Target, polyhydroxyalkanoic acid synthase from Comamonas: MSQILIERQHALGLPVVRQHAQTWASKASDKFGVQCRYEAGDQQDVLHFEGNGIEGQLHVTETQLRLQAQLGFLAAMFQDQIEAKLNAQFDEMLQAA

Starting nanobody: QVQLVESGGGLVQAGGSLRLSCAASGFTFSSNSMWWYRQAPGKEREWVAAISSDGGSTWYADSVKGRFTISRDNAKNTVYLQMNSLKPEDTAVYYCNVVLRTSSGRYVDYWGQGTQVTVSA

The site centered on a largely helical stretch of the target from L74 to D91, with a hydrophobic patch around F78 and a positive charge at K85, flanked by residues around D30 and N52. The starting nanobody laid CDR2 over the patch and CDR3 along target A84 to D91, with CDR1 between them and framework residues reaching toward target D30. Residues are numbered sequentially along each chain, not by an antibody scheme. All structures and binding outcomes here were computed, not measured.

The first step, R106G in CDR3, was predicted to leave binding about the same. The arginine had formed a salt bridge with target D91, whereas glycine made no lasting contact, and binder W59 also lost its contact with target L74. The bridge apparently contributed little, as is common for charge pairs open to water. The starting design was retained.

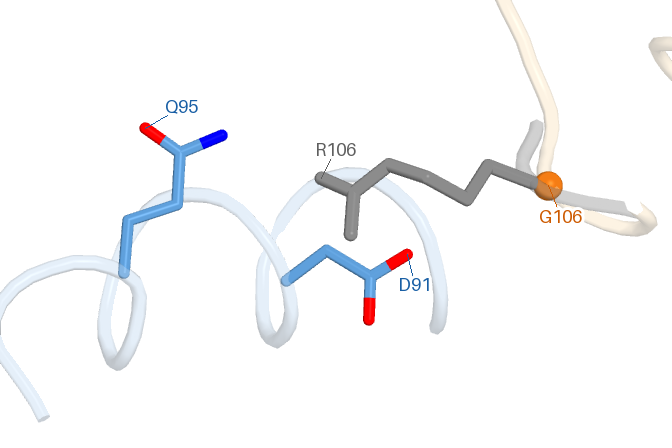
R106G beside target D91 and Q95, with the old side chain in gray, the new one in orange and target residues in blue. In every panel, a dashed line is a polar contact in that particular model; a bond that most other predictions lack is treated as absent in the text.

R106K was likewise predicted to be harmless, and was not kept. Lysine preserved the positive charge but did not hold on to target D91. That two such different replacements could give up the salt bridge suggested that the interface did not depend on it.

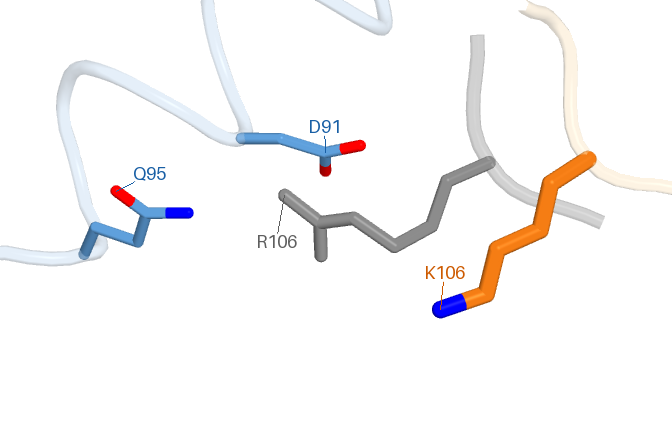
R106K with target D91 and Q95.

Next door in CDR3, Y107K was expected to hurt badly. The tyrosine had rested against target A84, N87 and A88, and the lysine variant could not be placed reliably on the target. Small alanines leave a flat patch on a helix, which plausibly suited a ring better than a flexible, charged chain, though no trustworthy structure was available to check this. Tyrosine stayed.

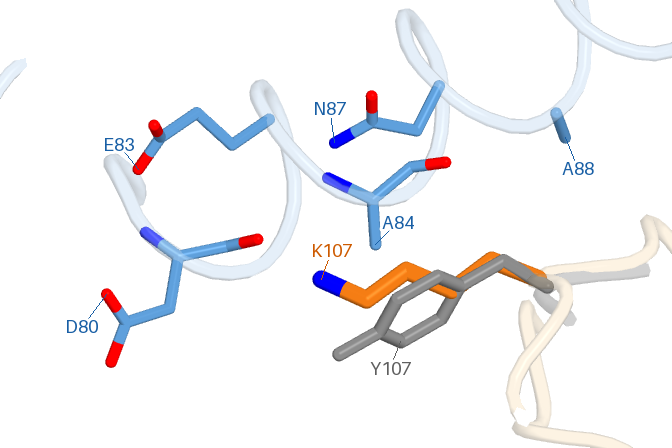
Y107K laid onto the earlier design's pose, near target A84, N87 and A88.

In CDR2, S52T made no appreciable difference to predicted binding. Serine had only grazed target F78, and threonine, with its extra methyl group, made fuller contact. Binder S57 lost its own contact with that ring, however, so one may simply have replaced the other. The mutation was set aside.

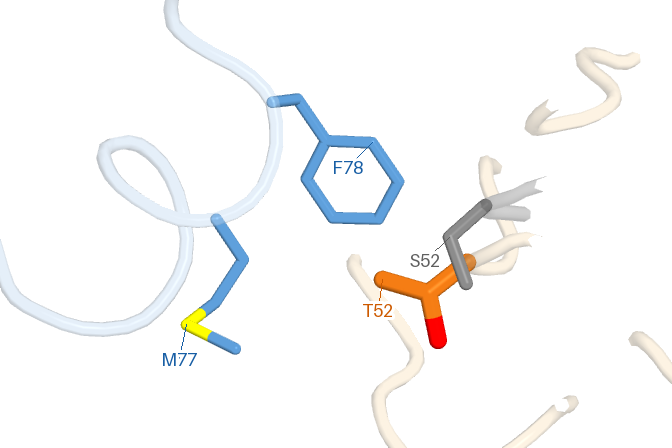
S52T with target M77 and F78.

With V99I in CDR3, the nanobody was predicted to bind more tightly. Valine had lain against target A84 and K85, and isoleucine kept both while also reaching Q81. One more carbon on a similarly branched side chain probably filled the space against the helix better, although the Q81 contact did not persist in later models. This variant became the best design so far.

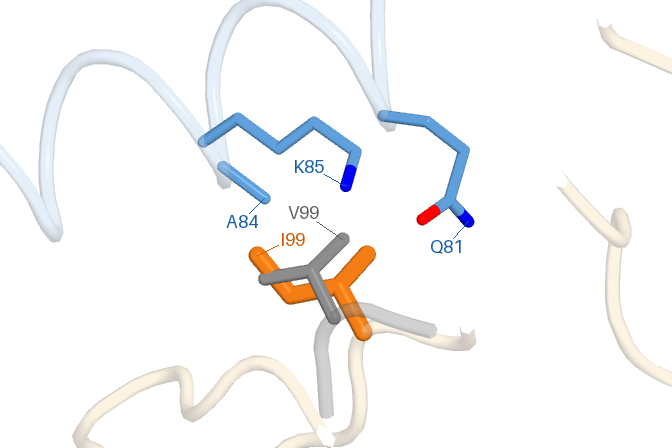
V99I with target Q81, A84 and K85.

On that background, Y107N was predicted to be very harmful and was dropped. The tyrosine's contacts had by then narrowed to target A84, yet replacing it with a small polar amide left no dependable model of the complex. As with lysine, the result suggested that the design at this stage relied on the ring.

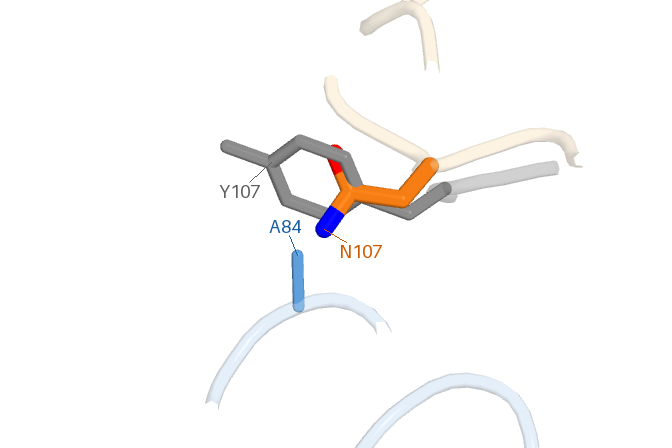
Y107N laid onto the earlier design's pose, beside target A84.

The next step, S57I in CDR2, was expected neither to help nor to hurt. Isoleucine touched target M77 and F78, just as serine had. A hydrophobic side chain seemed a natural match for those residues, but it found no new partner, and serine was retained.

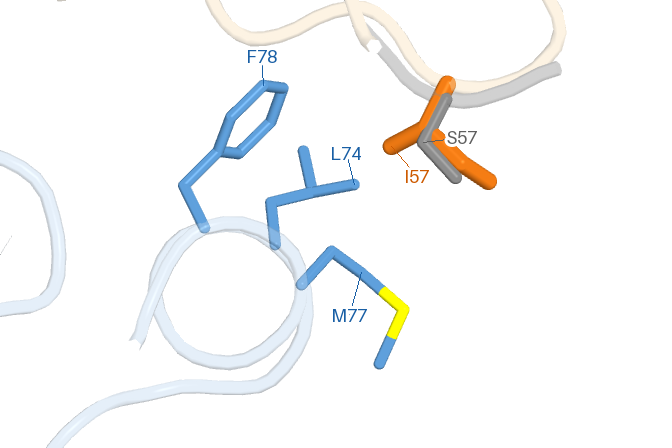
S57I with target L74, M77 and F78.

The CDR2 pair A50I/T58A was predicted to be helpful. At binder position 50, alanine had touched only target F78, while isoleucine spanned F78 and Q81. Position 58 stayed at the fringe of target L74 and F78 with either side chain. Nearby, binder Y37 settled against target K85, binder S33 and W35 lost contact with target F78, and binder W59 lost its hydrogen bond to the backbone of target N52. Better filling by I50 was a plausible explanation, but neither mutation was tried alone, so the credit could not be divided. Both joined V99I in the best design so far.

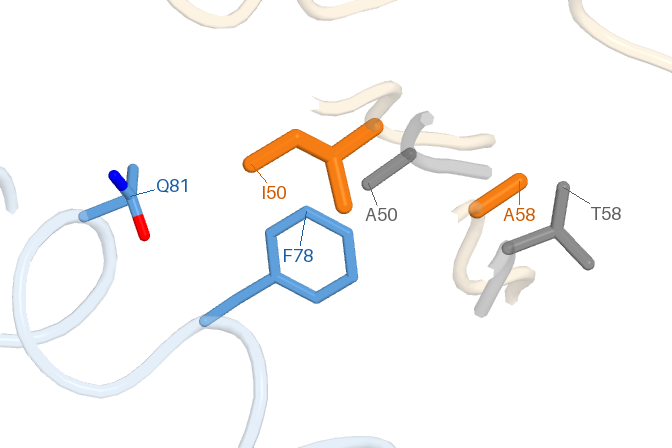
A50I/T58A with target F78 and Q81.

The variant carrying W59Y, also in CDR2, was predicted to bind more weakly. Tryptophan had spread across target N52, I54, L74, A75, F78 and I82. Tyrosine kept L74, A75 and F78 and formed a hydrogen bond to the backbone of N52, but no longer reached either isoleucine. The polar bond apparently could not make up for the lost hydrophobic coverage, and W59 remained.

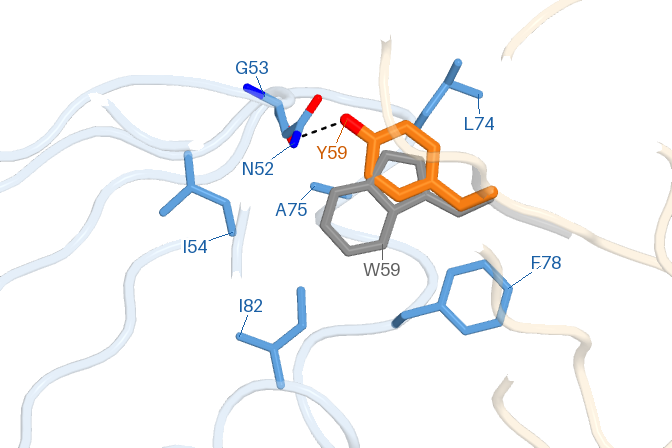
W59Y among target N52, I54, L74, A75, F78 and I82.

Back in CDR3, I99P was expected to hurt severely. Isoleucine had sat against target A84 and K85, and with proline no convincing bound arrangement emerged. Proline restricts the backbone and lacks an amide hydrogen, so it may have distorted the base of the loop as well as removing packing. It was rejected.

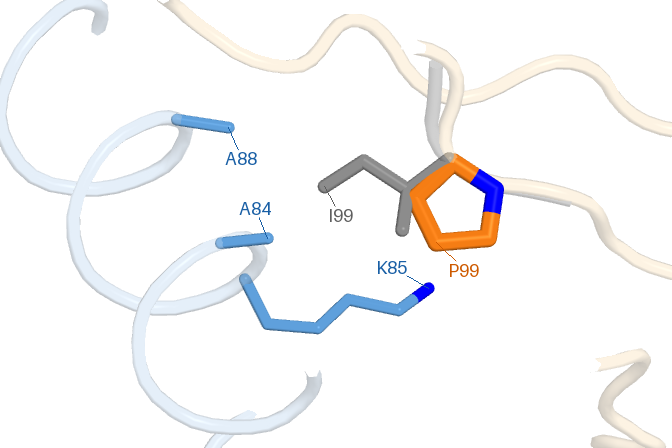
I99P laid onto the earlier design's pose, near target A84, K85 and A88.

Y107N was then tried again, now with A50I/T58A present, and was predicted to be harmless. Asparagine touched target A84 as tyrosine had, while binder D62 gained a contact with target N52 and binder R106 lost its salt bridge to target D91. These shifts did not explain the contrast with the earlier attempt. Perhaps the altered CDR2 held the nanobody in place well enough to make the ring dispensable. With no gain predicted, Y107 was kept.

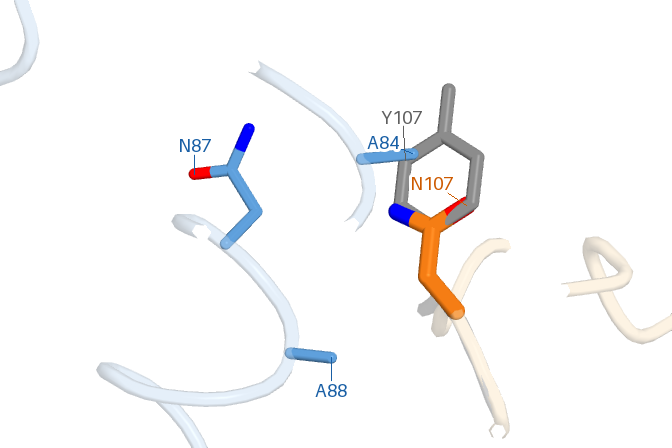
Y107N with target A84, N87 and A88.

In CDR1, W35F gave a design predicted to bind more tightly. Phenylalanine met the same target residues as tryptophan, namely F32, Q81 and K85, and the differences lay around it. Binder W47 gained a backbone-to-backbone hydrogen bond with target S29, and binder W59 reached target F32. In exchange, binder Y37 and E44 stopped packing against target K85 and K27, respectively, and binder D62 lost a hydrogen bond to target N52. The smaller ring may have let the nanobody seat itself better. W35F was carried into the best design so far.

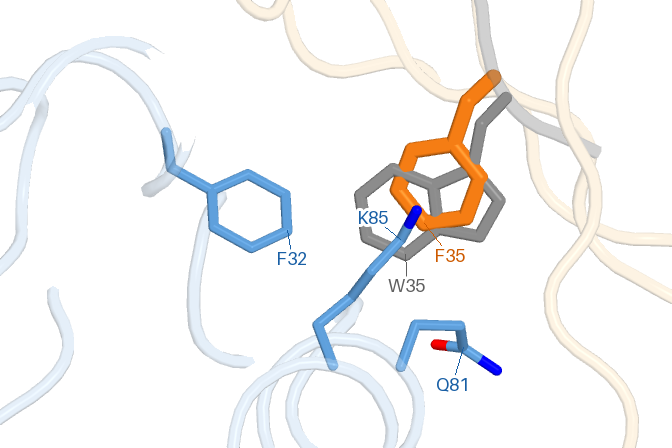
W35F with target F32, Q81 and K85.

I99F in CDR3 was predicted to weaken binding greatly and was discarded. The ring still touched target A84 and K85, but binder Y37 lost its hydrogen bond to K85, binder F35 parted from target F32, and binder E46 from target S29. Meanwhile, binder W47, W59 and D62 picked up interactions with target N52. Phenylalanine was probably too bulky here and shifted the wider interface. Taken with valine and proline, it pointed to a space that fitted isoleucine closely.

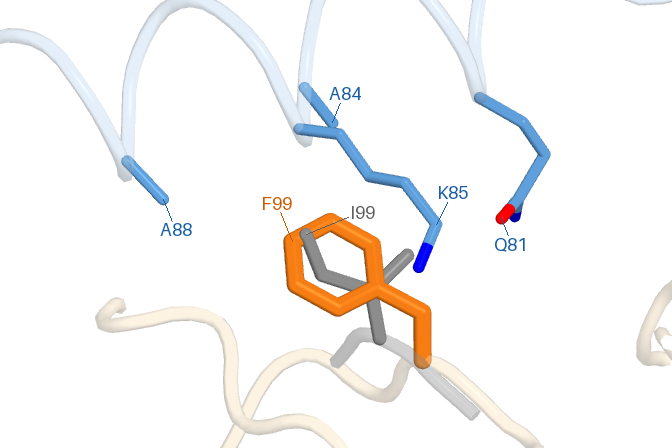
I99F with target Q81, A84, K85 and A88.

The step to F35S in CDR1 was also predicted to be very harmful. Serine kept none of the ring's contacts with target F32, Q81 and K85, and new framework contacts with target K27 and N52 did not compensate. Trimming tryptophan to phenylalanine had preserved an aromatic surface, whereas a small polar side chain likely left a hole in the middle of the interface. F35 stayed.

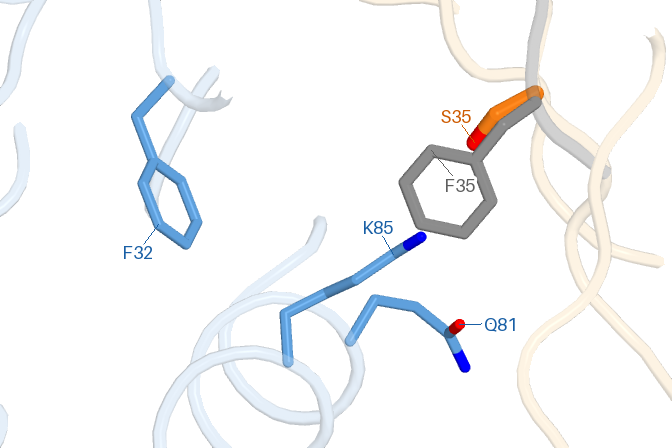
F35S with target F32, Q81 and K85.

S52R in CDR2 left predicted binding essentially unchanged. Serine by now lay against target F78, and arginine kept that contact while adding a hydrogen bond to the backbone of target M77. Binder S33 gained a hydrogen bond to target Q81, and binder S57 lost touch with F78. The cost of ordering a long, charged chain and stripping its water may have offset the new bonds. The mutation was not adopted.

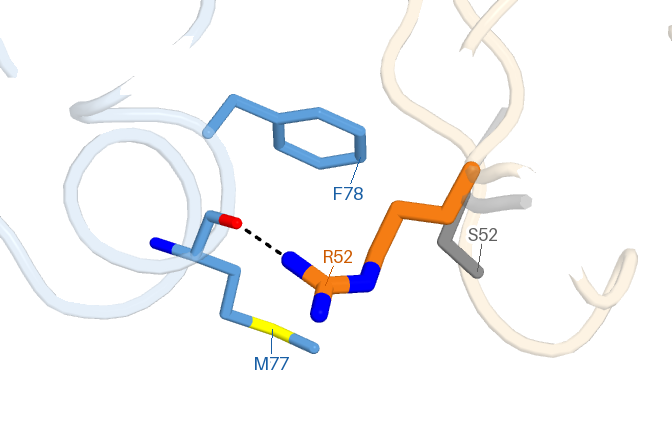
S52R with target M77 and F78.

S57Y, in the same loop, was expected to be neutral and was not kept either. Serine had contacted only target F78 in this background, and tyrosine added M77. As with isoleucine earlier, the extra bulk brought no predicted benefit, which suggested a tolerant position at the rim of the patch.

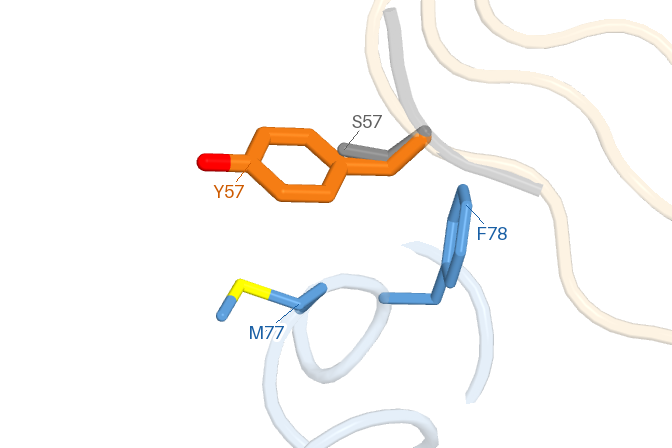
S57Y with target M77 and F78.

The best design overall carried W35F/A50I/T58A/V99I. It was predicted to bind much more tightly than the starting nanobody, and its interface was modelled with confidence.

Final sequence: QVQLVESGGGLVQAGGSLRLSCAASGFTFSSNSMFWYRQAPGKEREWVAIISSDGGSAWYADSVKGRFTISRDNAKNTVYLQMNSLKPEDTAVYYCNVILRTSSGRYVDYWGQGTQVTVSA

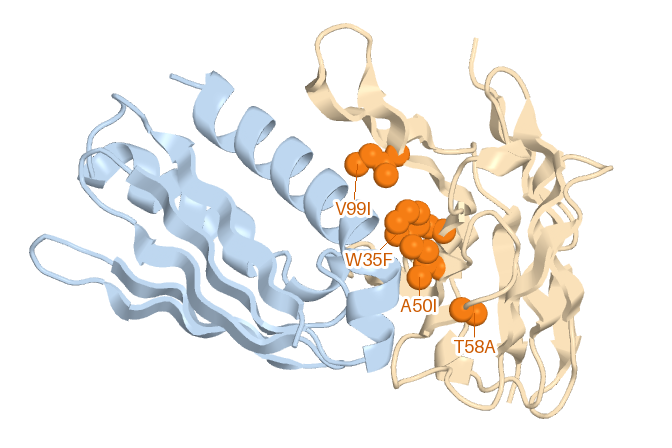
The whole final complex, with the target in pale blue, the binder in pale orange and the side chains that differ from the start as orange spheres.

For this target, the predictions favored hydrophobic side chains of well-matched size at the center of the interface. On the binder, that meant tryptophan at 59 to cover the patch around target I54, F78 and I82, phenylalanine at 35 against target F32, Q81 and K85, and isoleucine at 99 against target A84 and K85. Isoleucine at 50, over target F78 and Q81, was favored in combination with alanine at 58. Binder Y37, N97 and D109 surrounded target K85 with hydrogen bonds and a salt bridge, though none of them was tested by mutation.

The predictions argued against serine at binder position 35, tyrosine at 59, and proline or phenylalanine at 99. Tyrosine was the safest choice at 107, since asparagine was tolerated only after A50I/T58A. Binder positions 52, 57 and 106 accepted every replacement tried without predicted gain, so added contacts at the rim appeared to matter less than fit at the center.